# Editing a nanobody against the transcriptional repressor SdpR

The starting design is a 121-residue nanobody (VHH) that sits across a mostly helical surface of SdpR, a transcriptional repressor from Bacillota. It uses all three CDR loops and part of its framework.

Target sequence: MDKNKLFIVLAEPNRRKILDLLRTQERSVGELVEILHLSQPGISKHLRILREANLVNVKKEGQSHIYQLDAEPLREIHNWFEPYQHFWSDKLDSLEKHLETEDRLINTKKRMNK

Starting nanobody: QVQLVESGGGMVQPGGSLRLSCAASGFTEGVYLDHWVRRAPGKGPEWVSTILEWLNLTSYADSVEGRFTISRDNAKNTLYLQMNSLKPEDTALYYCAKLVYYESGSPLPYWGQGTQVTVSS

Co-folded model of the target and the binder:
């Protein structure tokens, strides 16, 4: 799963709320509408987006479509997060370079103001 | 204008505790990764801890795991670092940082100015 696409999907707060509710139990569209007080077309659109991102699955039970969380993309986030120290190393280098540049500029300014 | 302001540093004896705070303002909605980074005298910056609060994910450097706890208060938009069982090796300038994830680019990092923690007898 492309993590950038996944984070775009997760940046919308109502989609995160839907996933939080599905984490506790599987639910129908009607249940999500009642709990979240959002329109049924809005919930259905969010569920389509979540399904296309492989974050939810749907099954038919009688006349109802029941949605459940698919944990695999979230498991991929957890696995990526575990070695986060390596991801941060480039950002730490950028911070160190910034601090060194400020120190040199300050020292140059002091010498020139003499 | 986005702003991060650290506070809560100070002097403490080995074995003591401190709680650092980082107040954030001016940030818009998104997925945030909040961090603590430290810089000890004469050394380069060292990552300490990260939180992705929505998923209850936290991660710690090996040197602080079990002693430090990262947390967030979303109502106050404030990041915390609880530091227990402090050691002289924890002496450093502590920075908070925020990475904002969005579709079209690398995450944008923001840093505070740092708060000093000194652990000595």

Every structure and outcome here comes from computation, not measurement. Numbering runs sequentially along each chain and follows no antibody scheme.

In CDR1, V31 rests on target F7, L10 and A11. CDR2 gathers around target F81, while its W54 hydrogen-bonds to target D20. In CDR3, Y101 meets target F7, and framework residues W47 and W111 lie against target W88. Each round edits the reference, meaning the best nanobody so far.

## 1. L52→I

For L52→I in CDR2, the call is weaker predicted binding than the reference. Leucine rests on target F81, whereas the isoleucine variant cannot be placed reliably. Branching closer to the backbone may fit poorly here, though there are no contacts to check that against. L52 stays.

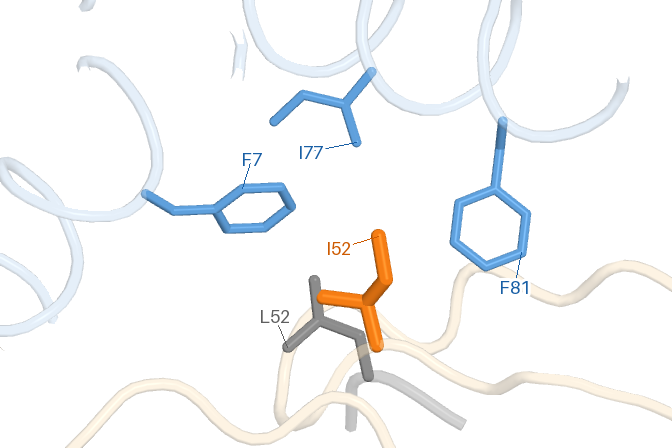
L52→I with the old side chain in gray, the new one in orange, and target F7, I77 and F81 in blue. Only one of the repeated predictions is pictured each time, with dashes for its possible hydrogen bonds; the text counts only contacts that most of the models share.

## 2. V31→L

Here's the takeaway for V31→L: predicted binding improves greatly. Leucine keeps valine's contacts with target F7, L10 and A11 and also reaches R16. Its extra carbon probably fills this largely nonpolar patch better, outweighing the contacts that binder H35 and W111 lose with target W88. This variant becomes the reference.

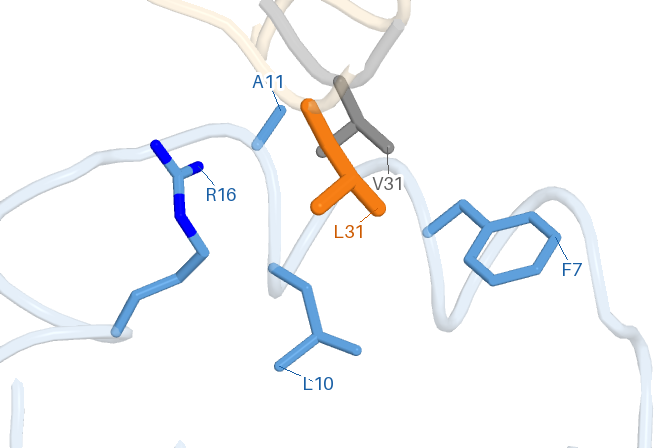
V31→L beside target F7, L10, A11 and R16.

## 3. L31→Q

The expected consequence of L31→Q for complex formation is a large loss. No trustworthy bound arrangement emerges. The likely problem is a polar amide where leucine lay against target F7, L10 and A11, whose side chains offer no hydrogen bonds. L31 is kept.

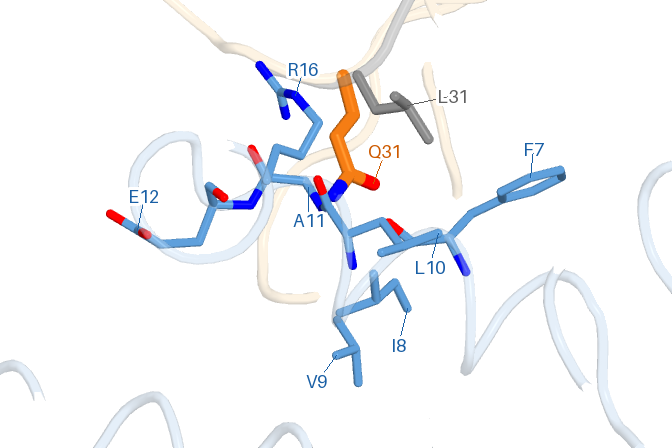
L31→Q, overlaid on the earlier design's pose, near target F7, L10, A11 and R16.

## 4. L31→D

With L31→D, modelled engagement of the target wanes sharply. Again the variant has no dependable placement. Target R16 is nearby, but any attraction to it probably cannot repay stripping water from a carboxylate beside hydrophobic side chains. The reference stands.

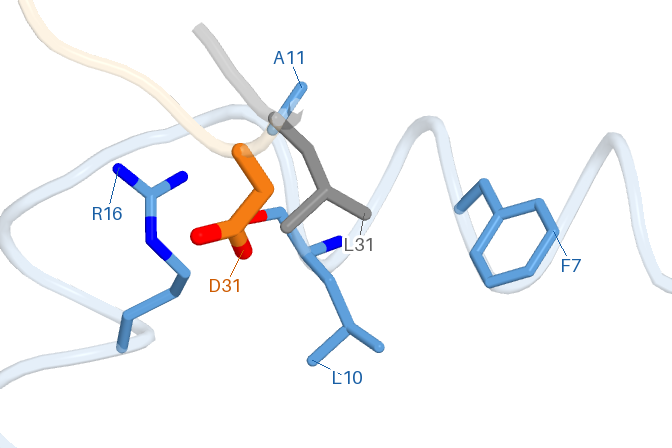
L31→D, overlaid on the earlier design's pose, with target F7, L10, A11 and R16.

## 5. E103→D

The model suggests that E103→D leaves affinity about where it was. At this CDR3 position, both acids touch target E12 and form a salt bridge with target R15, so either length seems sufficient. Two framework contacts, with target L92 and L99, drop away at no clear cost. E103 stays.

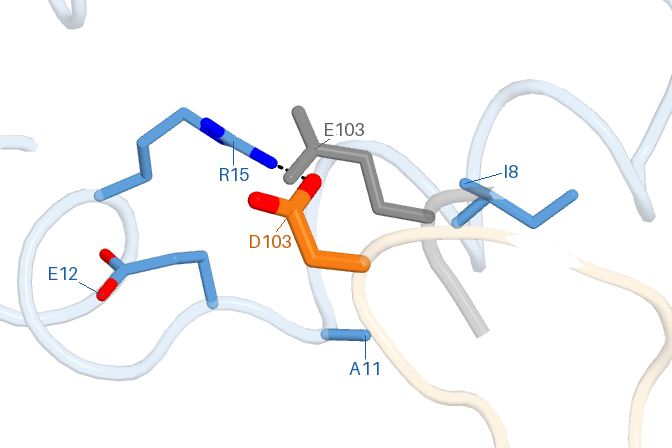
E103→D near target I8, A11, E12 and R15.

## 6. G30→Q

With G30→Q, the binder is predicted to perform much like the reference. The glycine backbone hydrogen-bonds to target R16, which glutamine only grazes. Binder E29 picks up a backbone hydrogen bond to that arginine, perhaps compensating, while contacts with target A11 and N4 are lost elsewhere. G30 is retained.

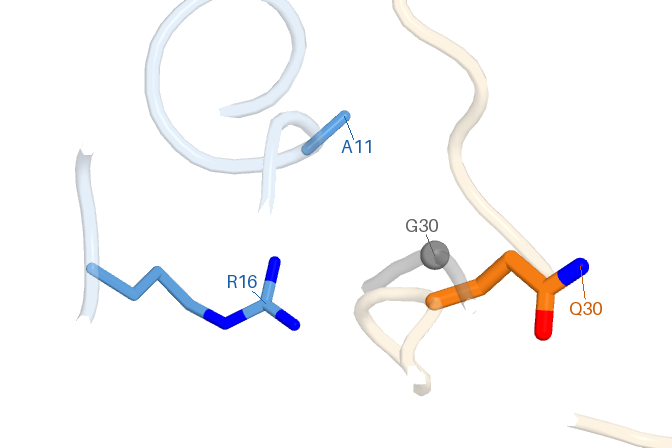
G30→Q beside target A11 and R16.

## 7. P109→L

For P109→L in CDR3, the call is improved predicted binding. Proline just brushes target S94, and leucine makes no consistent target contact in this structure. Target L92 gains binder P45 as a partner but loses V37 and W47. These contacts don't explain the gain, although removing proline's backbone constraint might let the loop settle better. The edit joins L31 in the reference.

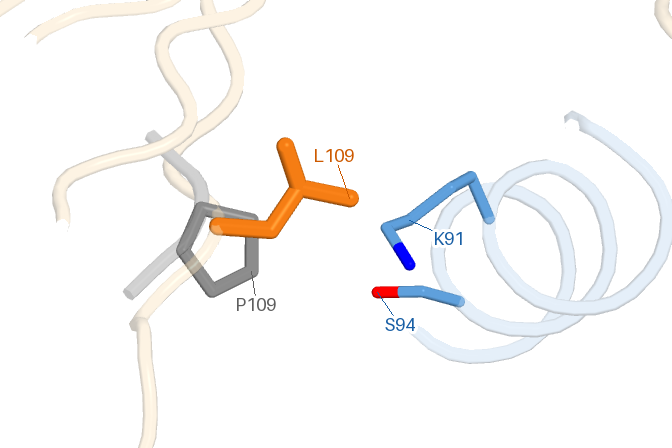
P109→L with target K91 and S94.

## 8. L52→F

The takeaway for L52→F is that computed binding holds roughly steady. The ring keeps target F81 and adds F7 and I77, while binder W54 loses its packing against target D20. There seems to be room for an aromatic, but touching more residues brings no clear benefit. L52 remains.

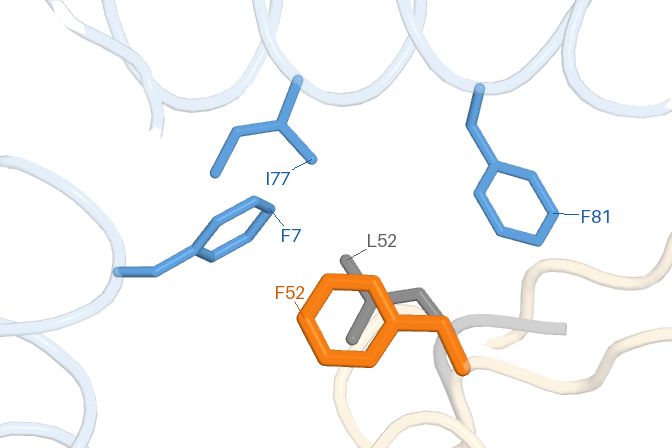
L52→F among target F7, I77 and F81.

## 9. T58→Y

T58→Y makes essentially no difference to predicted complex formation. Both side chains only skim target F81, which suggests that this CDR2 position lies at the margin of the interface. The edit is not carried forward.

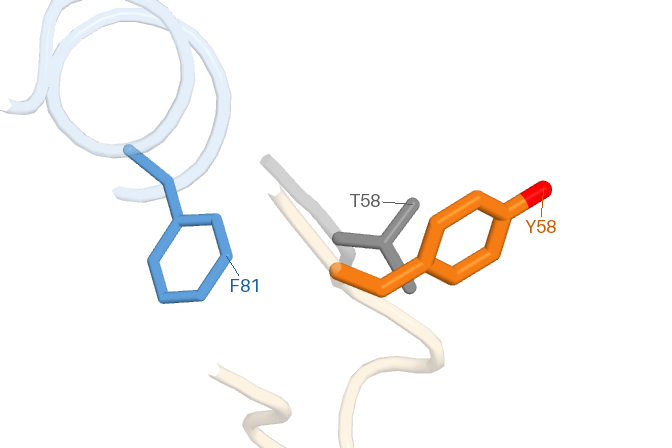
T58→Y next to target F81.

## 10. P107→I

With P107→I, modelled engagement of the target intensifies. Proline has no lasting target contact, whereas isoleucine settles against target N4 and I8, plausibly giving CDR3 a hydrophobic foothold on the N-terminal helix. Binder V37 and W54 also gain contacts with target L92 and L74, respectively. The gain comes even though binder E103 now lies close to the like-charged target E12. I107 enters the reference.

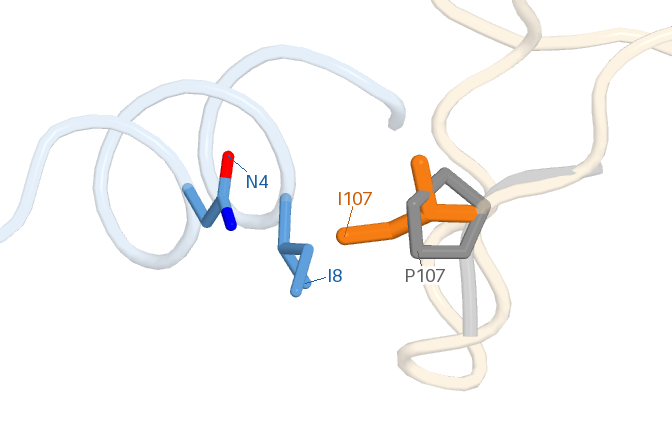
P107→I beside target N4 and I8.

## 11. L31→W

The model suggests that L31→W leaves affinity far lower than before. Tryptophan touches the same target residues as leucine: F7, L10, A11 and R16. Elsewhere, binder L33 gains target F81, but contacts with target P13 and L92 disappear, as does binder Y101's hydrogen bond to target N4. The bulky ring probably nudges the rest of the interface out of place. L31 stays.

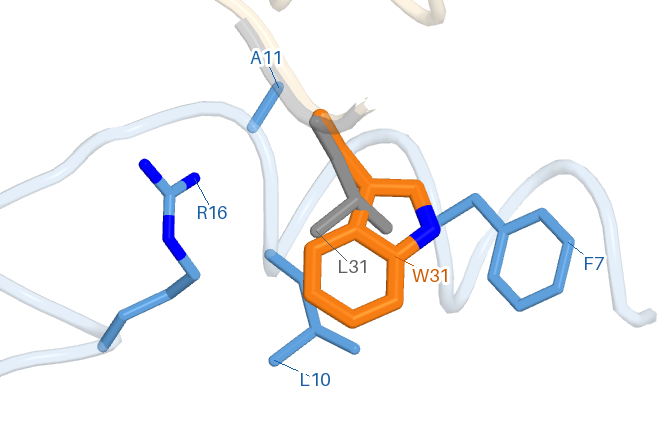
L31→W with target F7, L10, A11 and R16.

## 12. Y101→L

With Y101→L, the binder is expected to underperform the reference. Tyrosine lies against target N4 and F7 and hydrogen-bonds to N4, while leucine keeps only F7. CDR1 also loses contacts with target L10, A11 and P13, so the tyrosine may help seat that neighbouring loop. Y101 is kept.

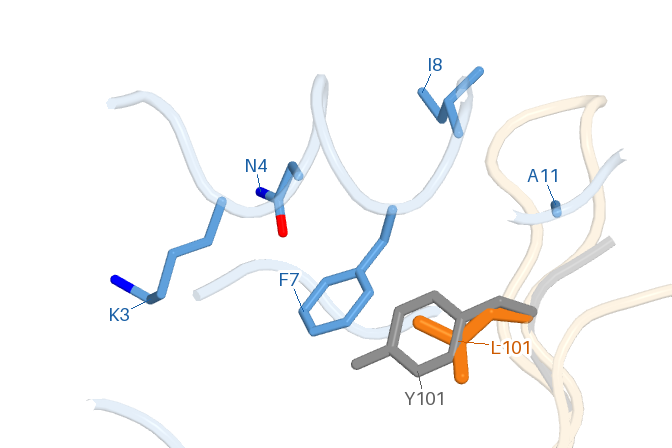
Y101→L near target K3, N4, F7, I8 and A11.

## 13. Y101→E

For Y101→E, the call is much weaker predicted binding. Glutamate still meets target F7 but loses N4, hydrogen bond included. Binder I107 also lets go of target N4, and binder E29 of target P13. Putting a negative charge against a phenyl ring likely adds to the cost of removing tyrosine. The reference is unchanged.

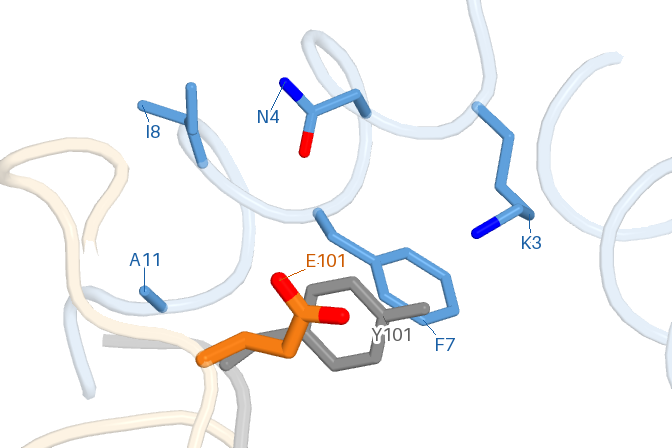
Y101→E alongside target K3, N4, F7, I8 and A11.

## 14. L109→M

The takeaway for L109→M is that predicted binding stays about level. In the current reference, L109 does contact the target, at W88 and K91. Methionine keeps only W88, and binder V37 trades target L92 for W88. A flexible nonpolar side chain of similar size seems an adequate substitute, but L109 stays.

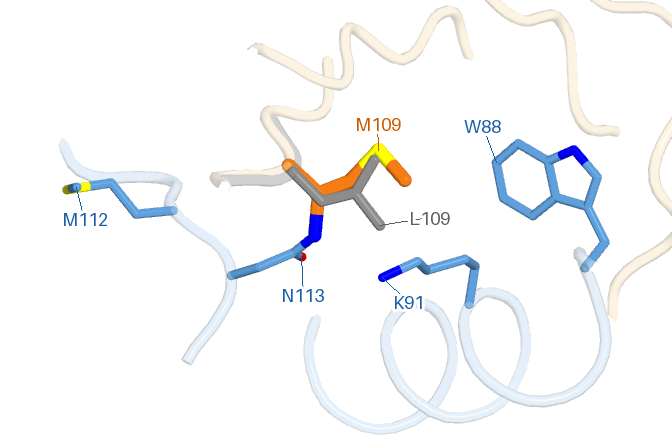
L109→M with target W88, K91, M112 and N113.

## 15. Y101→R

The computed consequence of Y101→R for complex formation is a loss. Arginine retains target F7 without N4. Binder G30 gains a backbone hydrogen bond to target A11, but CDR1's packing against target L10, A11 and P13 falls away. Nonpolar, acidic and basic replacements all give up N4, suggesting that tyrosine's combination of ring and hydrogen bonding suits this site. Y101 remains.

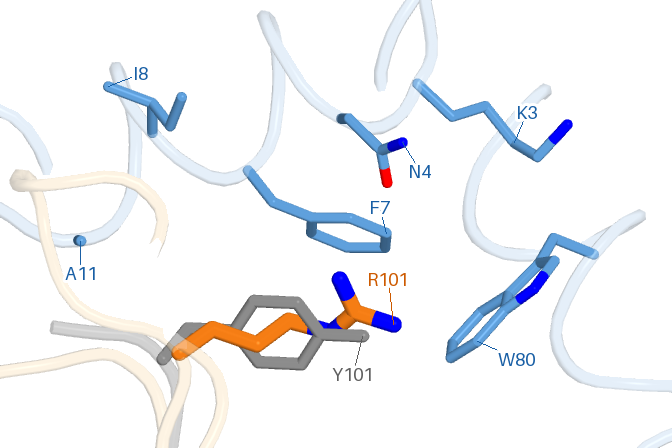
Y101→R near target N4, F7, A11 and W80.

## 16. L33→Q

With L33→Q in CDR1, predicted engagement of the target wanes. Leucine sits against the rings of target F7 and W80, and glutamine exchanges that packing for a hydrogen bond to target Y84. Binder E29 and L109 also lose contacts, though V37 gains one. The new polar bond apparently cannot replace the hydrophobic fit, so L33 stays.

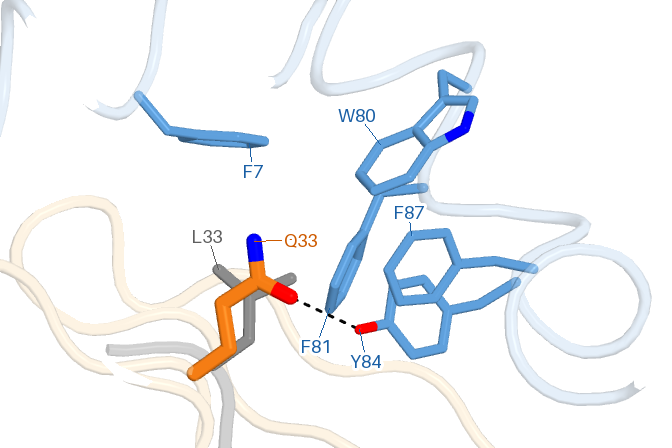
L33→Q among target F7, W80, F81, Y84 and F87.

## 17. G30→Y

The model suggests that G30→Y lowers affinity. Tyrosine reaches target A11, but the backbone hydrogen bond to target R16 goes, along with binder V37's contact with target L92. Glutamine is tolerated here, so glycine itself is not essential. The difference may be that no substitute bond to R16 appears this time. G30 is kept.

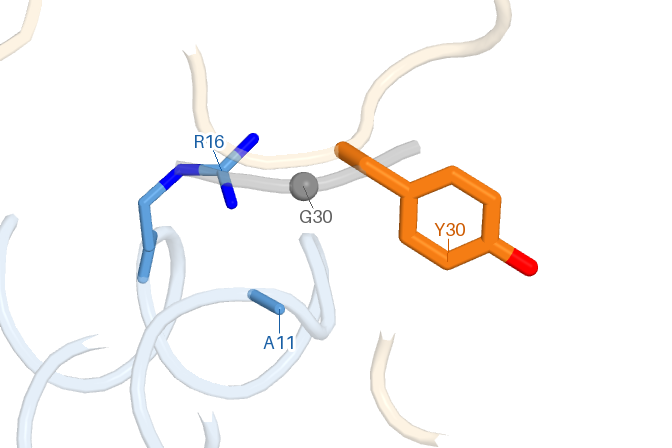
G30→Y beside target A11 and R16.

## 18. Y102→M

With Y102→M in CDR3, the binder is predicted to fall short of the reference. Either side chain makes only glancing contact with target I8 and A11, so the direct contacts don't explain the result. Binder L109 loses target W88, hinting at a change in loop shape. Y102 stays.

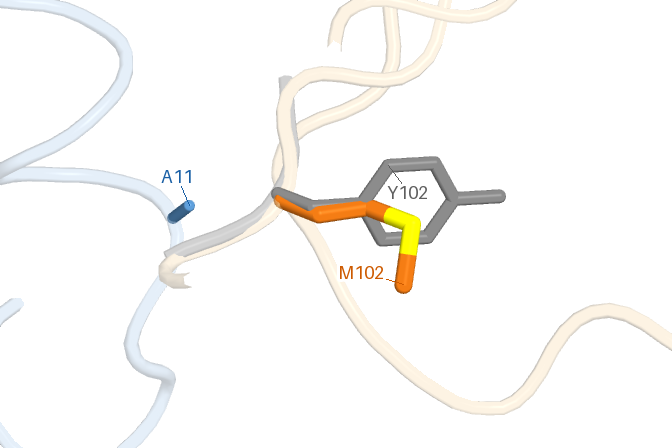
Y102→M next to target A11.

## The final design and what SdpR wants

The best design overall carries V31→L, P107→I and P109→L. Its predicted binding is far better than the start's, and its interface is modelled with moderate confidence.

Final nanobody: QVQLVESGGGMVQPGGSLRLSCAASGFTEGLYLDHWVRRAPGKGPEWVSTILEWLNLTSYADSVEGRFTISRDNAKNTLYLQMNSLKPEDTALYYCAKLVYYESGSILLYWGQGTQVTVSS

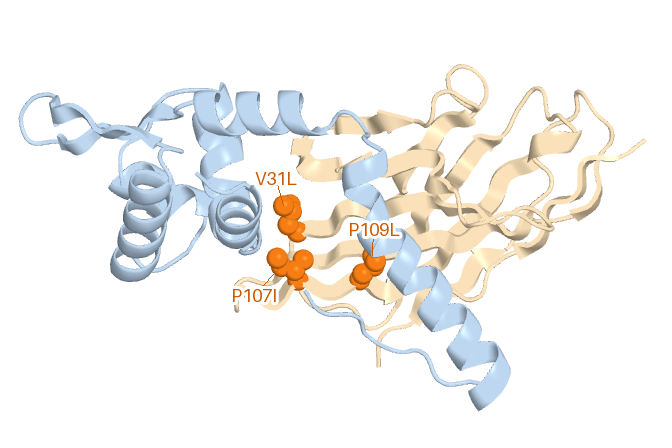
The whole final complex, with the target in pale blue, the binder in pale orange and side chains that differ from the start as orange spheres.

The predictions favor well-sized hydrophobic side chains around target F7: leucine at binder positions 31 and 33, tyrosine at 101 with its hydrogen bond to target N4, and isoleucine at 107 against target N4 and I8. Binder position 52 takes leucine or phenylalanine against target F81, and 109 takes leucine or methionine near target W88. Either acid at binder 103 pairs with target R15, and a CDR1 backbone hydrogen bond to target R16 looks worth preserving. Binder W54 and the framework contacts along target W88 to L99 complete the modelled interface, though no round edits them.

Above all, the predictions argue against polar, acidic or oversized side chains at binder position 31 and glutamate at 101. They also disfavor leucine or arginine at 101, tyrosine at 30, glutamine at 33, isoleucine at 52, methionine at 102, and proline at 107 or 109.